# Mutating a nanobody against a DUF2171 protein

The target is a DUF2171 domain-containing protein from Deinobacterium chartae.

Target sequence: MDNIFSSIREHMPVLDVTETQVGTVDRLEDDRIKLTRDENQRHHWIPLEWVDRVDENVHLKLPLTEITARWQEEHAGKE

Starting nanobody, numbered sequentially along the chain: QVQLVETGGGSVQAGDSLTLSCAASERISSLTAVGWYRQVPGKEREPVAALNVQKDRTNYADSVEGRFTISRDNAKNTMYLRMSSLKPEDTAVYYCAALRLRGRYGPYVYWGQGTQVTVSS

Computed backbone of the complex, before any changes:
């Protein structure tokens, strides 16, 4: 039996609990999903524990406002 | 910058209804997502209700499902949280939140100042 995470593939949309798009899958890394770069050219990572279900999309169990407050963001350098 | 101002908080009895308002300084239709959070002193702020601005889809915390309703009035540039069948456990400071996902500085969540809701048994 494959777990629900085995269907996560590059280019899949990632949606919040209201189906607002969070980003797009770049790749699966260990216990996280790496998202493609946003318009500020930064990657973000979301933990697999936030995934509710996977179909044509990756559906998260949190609202976007909480996701963006808690997700890991790529930094260009020292802040 | 999006400014958010909550009103409508107060003290009520268990079983009462109360509607919170959140006036926004920008058009709600220009935002990606809006929602309501609440915080009890000593605990983390938790999501209560969320709204997908483009599709009008909603989601609620399990503890408020069936009792609370998020809505908006684009003409008044205001979003609402209608709370019914209030319980003492709903006592908290309630915050509205808004997100513009796209923009020069990336995603940024804007918060109101909060409004107190107190429910007595």
């Amino acid at each position: 039996m494959d777990n629900i995470f085995s269907s996560i593939r590059e280019h899949m949309p990632v949606l919040d609990v209201t189906e607002t798009q969070v980003g797009t899958v770049d790749r699966l890394e260990d216990d996280r999903i790496k998202l493609t770069r946003d318009e500020n050219q930064r990657h973000h990572w979301i933990p697999l524990e936030w995934v509710d279900r996977v179909d044509e999309n990756v559906h998260l169990k949190l609202p976007l406002t909480e996701i963006t407050a808690r997700w890991q963001e790529e930094h260009a350098g020292k802040e | 910058q999006v400014q958010l101002v909550e009103t409508g908080g107060g003290s009520v009895q268990a079983g009462d209804s109360l509607t919170l308002s959140c006036a926004a300084s920008e058009r709600i239709s220009s935002l990606t997502a809006v929602g309501w959070y609440r915080q009890v002193p000593g605990k983390e702020r938790e999501p209560v209700a969320a709204l997908n601005v483009q599709k009008d889809r909603t989601n609620y915390a399990d503890s408020v499902e069936g009792r609370f309703t998020i809505s908006r009035d684009n003409a008044k540039n205001t979003m609402y949280l209608r709370m019914s069948s209030l319980k003492p456990e709903d006592t908290a400071v309630y915050y509205c939140a808004a997100l513009r996902l796209r923009g020069r500085y990336g995603p940024y969540v804007y918060w109101g100042q909060g409004t107190q809701v107190t429910v007595s048994s």

Every structure and every effect on binding described here comes from computation, not from experiment.

## Round 1

The nanobody receives R57->T in CDR2 and L101->P in CDR3, and the modelled interface deteriorates sharply. In the parent, the best design so far, R57 forms a salt bridge with target E19, while L101 only grazes the target. The variant cannot be placed reliably. Threonine gives up the charge and proline constrains the backbone, so either could be responsible.

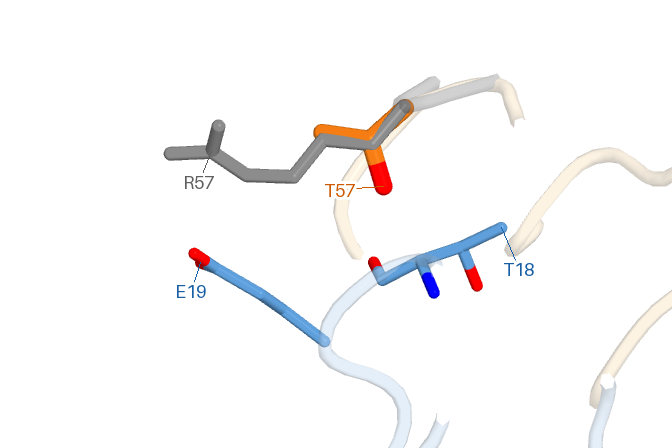
R57->T overlaid on the parent's pose near target T18 and E19, with the old side chain gray, the new one orange and target residues blue. These views use one predicted model apiece and draw its polar contacts as dashes; the text counts only contacts that most of the models share.

## Round 2

A50->G in CDR2 and V109->E in CDR3 are together expected to hurt. A50 lies at the edge of contact with target T18 and P63, and V109 rests against target T65. The variant's position is uncertain. Losing a methyl group or putting a charge in place of a nonpolar contact could each explain this, and the parent stays.

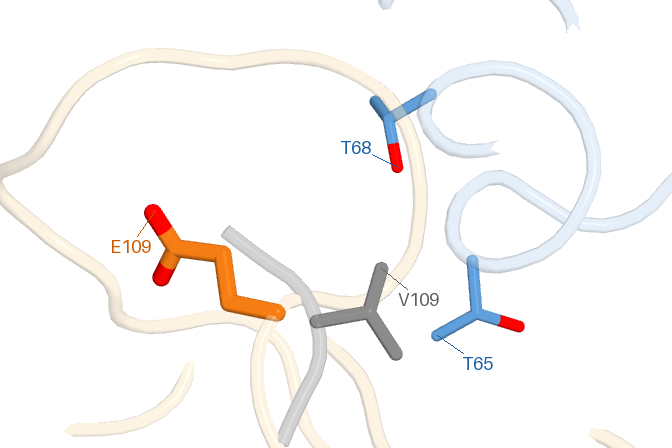
V109->E superimposed on the parent's pose, beside target T65 and T68.

## Round 3

Combining N52->L in CDR2 with R102->K in CDR3 is predicted to destabilize the complex severely. N52 hydrogen-bonds to target T20 and to the backbone of target T18 and E19, while R102 leans on target E39. No dependable binding geometry emerges. Lysine keeps the charge but leucine's side chain cannot hydrogen-bond, making position 52 the likelier culprit.

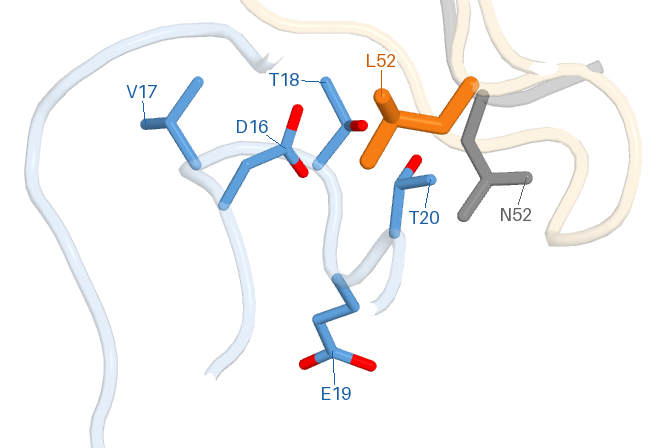
N52->L laid onto the parent's pose, with target D16 through T20.

## Round 4

With A98->G alone in CDR3, the modelled interface deteriorates. The alanine only brushes target T65, and glycine makes no persistent contact. Nanobody V109 also loses its packing against T65, which suggests that the alanine helps hold the base of the loop in shape.

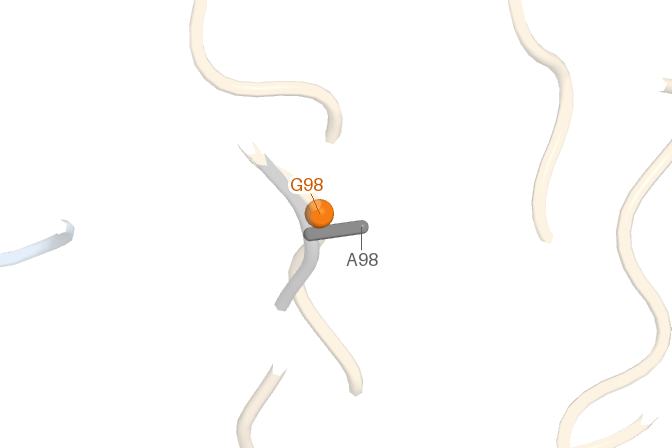
A98->G, with no target residue near enough to draw.

## Round 5

L51->F in CDR2 is expected to hurt badly. L51 has only a marginal contact with target T18, and the variant has no reliable placement. The contacts do not explain so large an effect, though a bulky ring might disturb the nanobody's own packing.

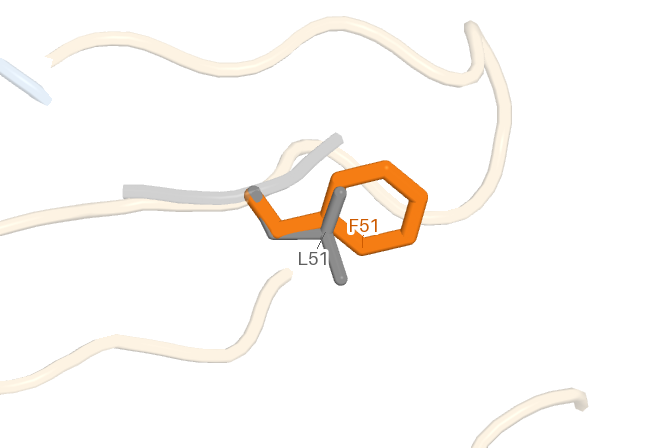
L51->F overlaid on the parent's pose, with no target residue close enough to show.

## Round 6

CDR3 takes L99->A and G106->V, and the modelled interface improves. L99 lay against target L64 and T68, and alanine keeps only L64. Where G106 merely skimmed target N40, valine fits against target D38, E39 and N40.

Elsewhere in the nanobody, L101 gains contact with target L64 and R104 with target E39, while N52 and R102 lose some contacts. Trimming one side chain and adding another may let the loop settle better, though their contributions cannot be separated. Both mutations enter the new parent.

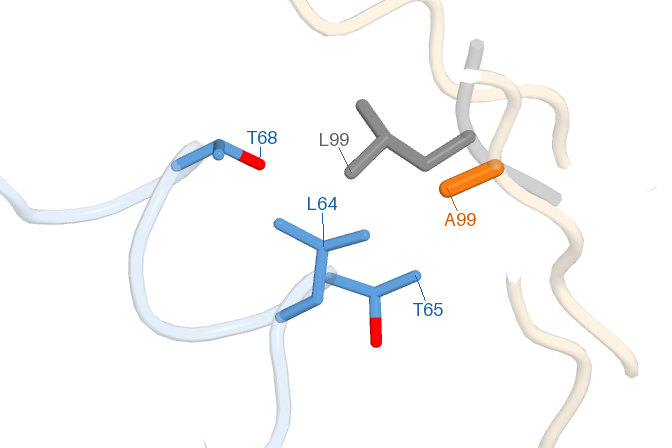
L99->A beside target L64, T65 and T68.

## Round 7

Y105->G in CDR3 is predicted to destabilize the complex greatly. The tyrosine covers target Q21, V22 and G23 and hydrogen-bonds to Q21, whereas glycine scarcely reaches target V22 and D38. Its neighbours R104 and V106 lose contacts too. The ring probably both covers the target surface and steadies this part of the loop.

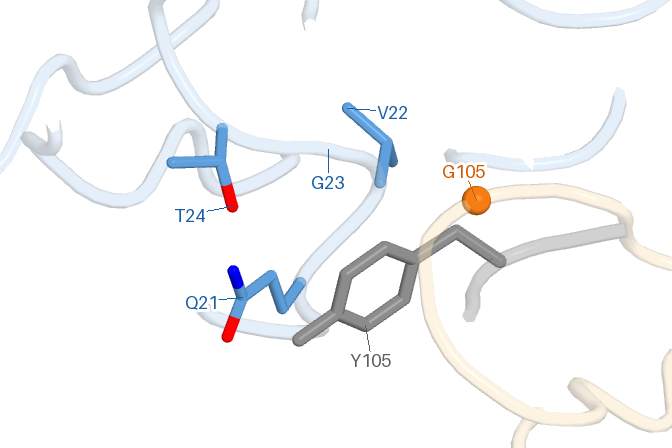
Y105->G next to target Q21, V22, G23 and T24.

## Round 8

The modelled interface deteriorates heavily with R57->E in CDR2 and Y105->I in CDR3. The parent has R57 paired with target E19 and Y105 spread over target Q21 to G23, but the variant's pose is unresolved. Glutamate could repel E19, and branched isoleucine is a poor stand-in for a flat ring. Either or both may matter.

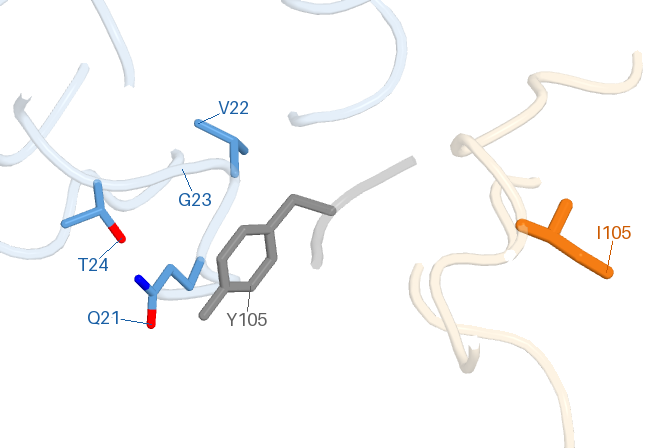
Y105->I superimposed on the parent's pose, with target Q21 through T24.

## Round 9

T32->E and A33->I in CDR1, along with N59->L in CDR2, are expected to hurt considerably. In the parent, T32 sits just within reach of target T20 and L64, A33 contacts L64, and N59 meets target V17. The variant cannot be positioned with confidence. Added charge or crowding may be at fault, but no single mutation can be blamed.

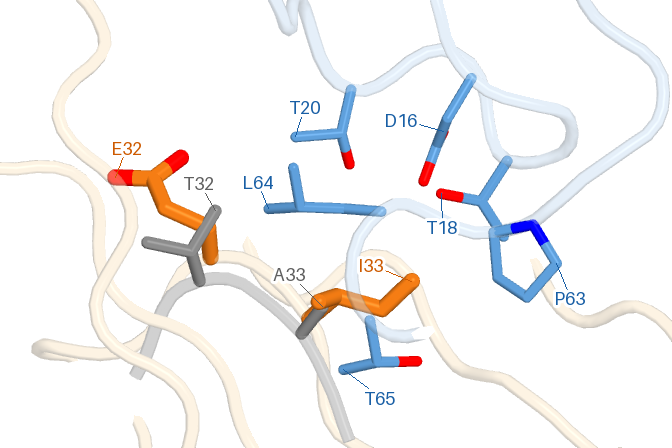
A33->I and T32->E, with target residues including T18, T20, P63 and L64.

## Round 10

V106->L in CDR3 leaves the modelled interface about as good as before. Leucine keeps the contacts with target E39 and N40 but gives up D38, while nanobody A97 gains contact with target T65. The position seems to accept either aliphatic side chain, and the parent keeps valine.

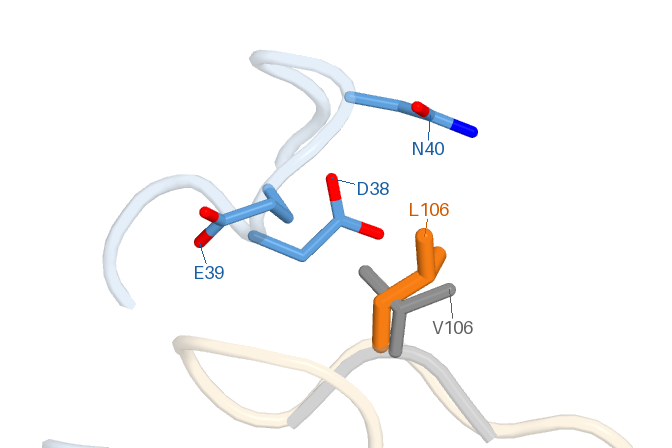
V106->L beside target D38, E39 and N40.

## Round 11

K55->L in CDR2 makes no appreciable difference to predicted binding. The lysine's salt bridge with target E19 disappears, and leucine only grazes target T18 and E19. That bridge appears dispensable, perhaps because nanobody R57 still pairs with the same glutamate. The mutation is not carried forward.

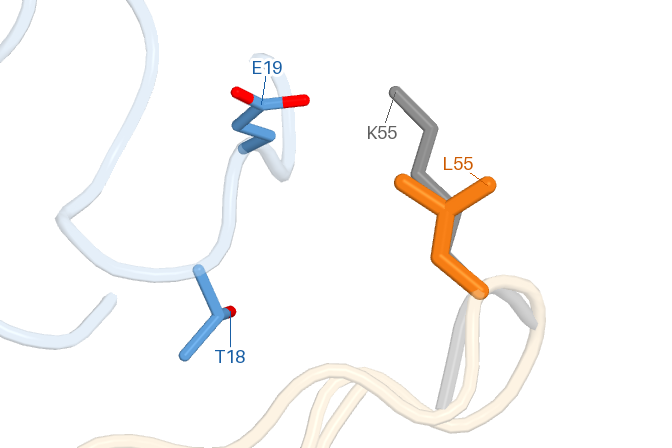
K55->L near target T18 and E19.

## Round 12

Two CDR3 mutations, R102->N and Y105->F, are predicted to destabilize the complex. Position 102 hardly meets target E39 with either side chain. Phenylalanine still covers target Q21 to G23 but cannot make the hydrogen bond to Q21. The missing hydroxyl may contribute, as may the loss of positive charge near an acidic loop.

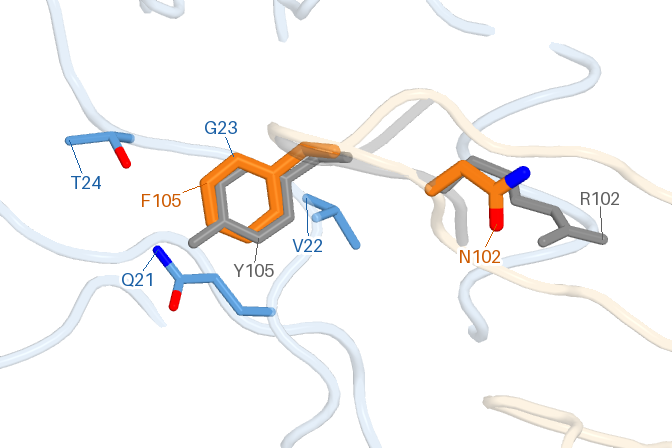
Y105->F and R102->N, with target Q21 through T24.

## Round 13

With N52->R in CDR2 and V106->S in CDR3, the modelled interface deteriorates drastically. The parent's N52 hydrogen-bonds to target T20 and the T18 backbone, and V106 lies along target D38 to N40. The variant's contacts cannot be read reliably. Arginine may be too long for the asparagine's site, and serine offers less packing surface than valine. As in round 3, the replacement of N52 is not tested alone.

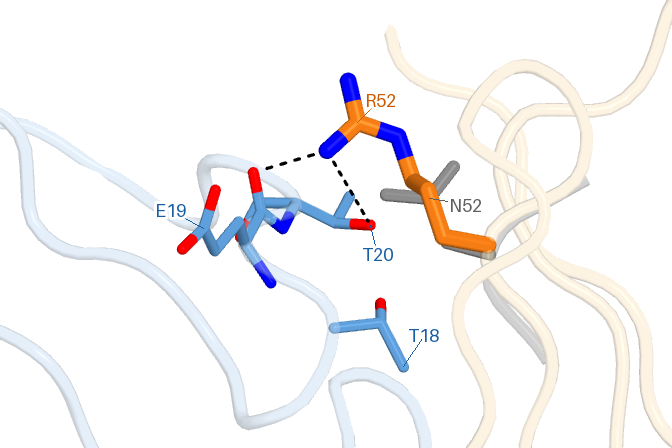
N52->R beside target T18, E19 and T20.

## Round 14

T32->V and A33->V in CDR1, together with R57->K in CDR2, are expected to help. V32 now sits against target T20, which threonine only brushed, and V33 adds T20 to the existing contact with target L64. K57 stays against target T18 and E19 and keeps the positive charge, although the salt bridge is not seen in this model.

Nanobody A97 and V109 also gain contacts with target T65 and T68, respectively, while R104 loses some packing with target E39. Modest nonpolar growth in CDR1 plausibly tightens the fit, but the credit belongs to the set. All three mutations pass into the new parent.

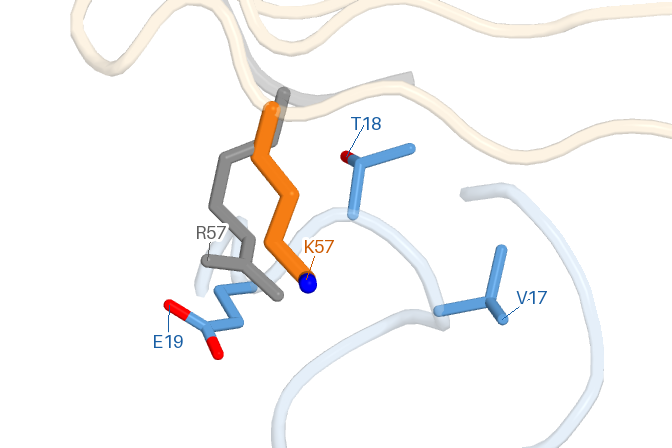
R57->K near target V17, T18 and E19.

## Round 15

The modelled interface deteriorates with R104->I in CDR3. Isoleucine preserves the backbone hydrogen bonding with target E39 but loses the salt bridge arginine makes to it here. This suggests that the side chain matters as well as the backbone, with a positive charge suiting the acidic loop.

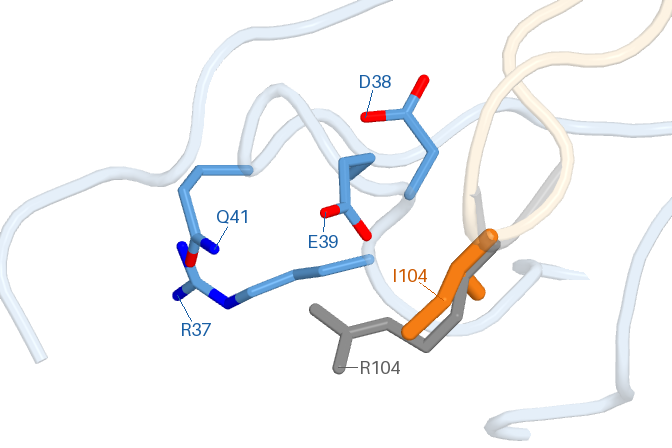
R104->I with target R37, D38, E39 and Q41.

## Round 16

P107->F in CDR3 is predicted to stabilize the complex. Proline contacts target T68 and W71. Phenylalanine leaves W71 and spans target V22, L64 and T68, linking a strand to a helix. Nanobody V32, L101 and V106 each give up some packing, but covering this largely nonpolar patch apparently outweighs the losses. The variant becomes the parent.

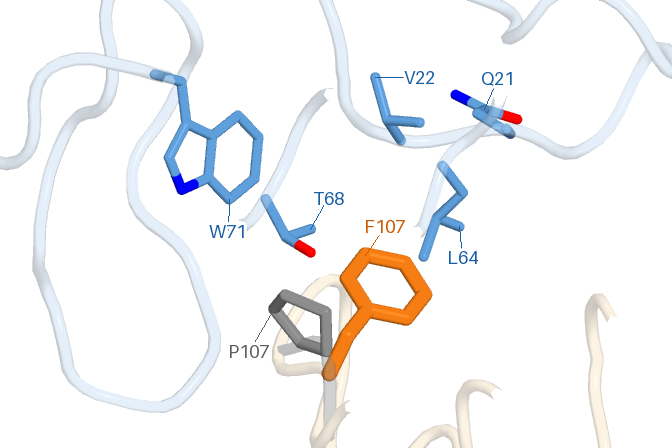
P107->F among target Q21, V22, L64, T68 and W71.

## Round 17

At the same position, F107->M is expected to hurt substantially. Methionine retains target L64 and T68 but loses V22, and nanobody V106 regaining target N40 does not compensate. Proline also lacks the V22 contact, so a broad ring that reaches it seems to matter more than hydrophobicity alone.

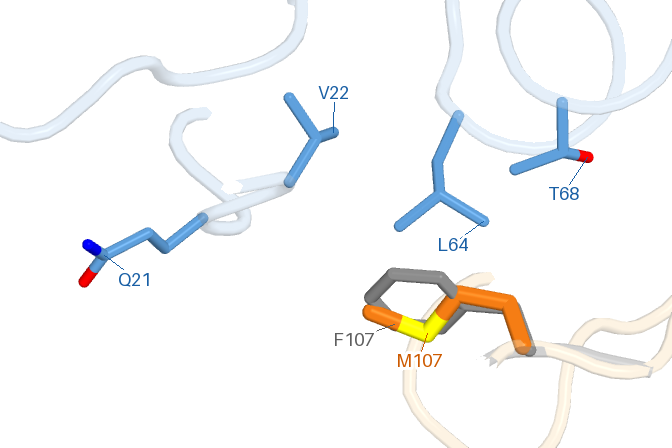
F107->M with target Q21, V22, L64 and T68.

## Round 18

Y105->W in CDR3 is predicted to be roughly neutral. Tryptophan loses the tyrosine's hydrogen bonds to target Q21 and T24, but still covers Q21 to G23 and extends to target D38. The extra surface may offset the lost bonds, which would also fit the poorer result with the smaller phenylalanine in round 12. Tyrosine stays.

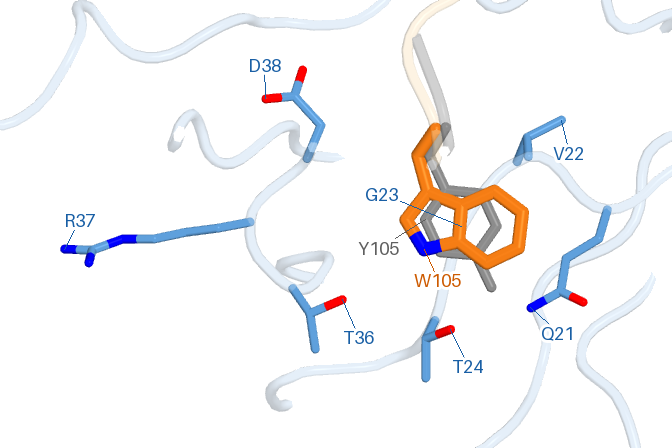
Y105->W with target Q21 through T24 and T36 through D38.

## Round 19

A97->G, G103->Y and R104->S, all in CDR3, make the modelled interface deteriorate markedly. G97 largely loses the alanine's contact with target T65. Y103 now lies against target E39, and S104 keeps the backbone hydrogen bond to E39 while adding a side-chain bond and packing with target D38 and E39. These gains do not explain the outcome. The lost positive charge or an altered loop shape might, and the parent is retained.

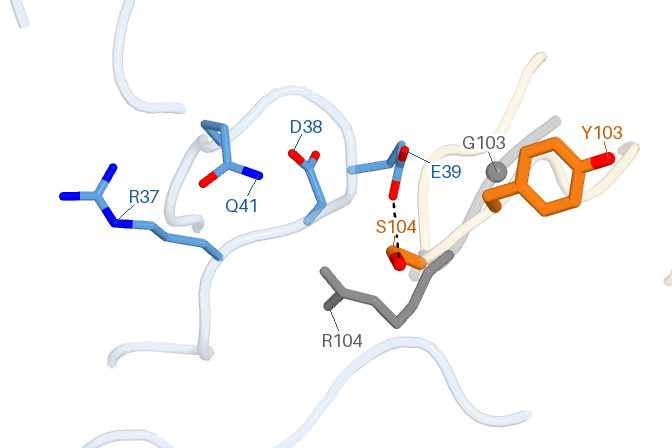
R104->S and G103->Y near target R37, D38, E39 and Q41.

## What the target wants from a binder

The best design is the one from round 16, carrying T32->V, A33->V, R57->K, L99->A, G106->V and P107->F. Its interface is modelled with confidence, and it is predicted to bind far better than the starting nanobody.

Final sequence: QVQLVETGGGSVQAGDSLTLSCAASERISSLVVVGWYRQVPGKEREPVAALNVQKDKTNYADSVEGRFTISRDNAKNTMYLRMSSLKPEDTAVYYCAAARLRGRYVFYVYWGQGTQVTVSS

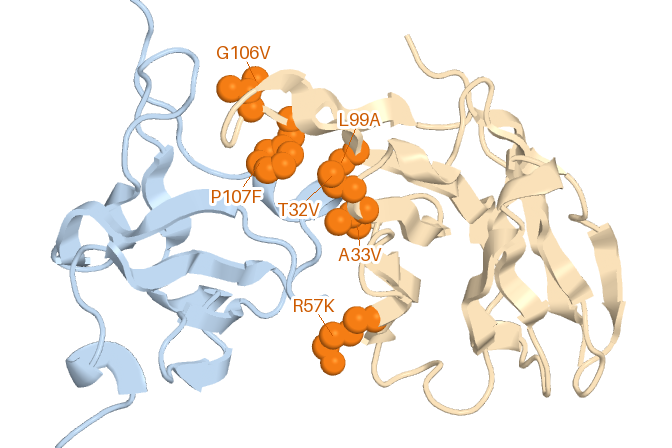
The final complex, with the target pale blue, the nanobody pale orange and side chains that differ from the start as orange spheres.

The predictions favor aromatic rings at two CDR3 positions. Tyrosine or tryptophan at 105 covers target Q21 to G23, and phenylalanine at 107 bridges target V22, L64 and T68. Along the target's D38 to N40 loop, they favor valine or leucine at nanobody position 106 and arginine at 104, whose backbone bonds to target E39.

Around target T18 to T20, the favored design keeps a compact hydrogen-bonding asparagine at 52 and a positive charge at 57. K57 does pair with target E19 in the final model, while the charge at 55 appears optional. Small nonpolar side chains suit the target helix, with nanobody V33 against L64 and nanobody A97 and V109 against T65. Framework Y37 hydrogen-bonds to target T65 and the E66 backbone, though its importance is untested.

The predictions argue against glycine at 98 or 105, phenylalanine at 51, isoleucine at 104 and methionine at 107. Replacing N52 or introducing glutamate at 32, 57 or 109 also looks unfavorable, although those mutations appear only in combinations.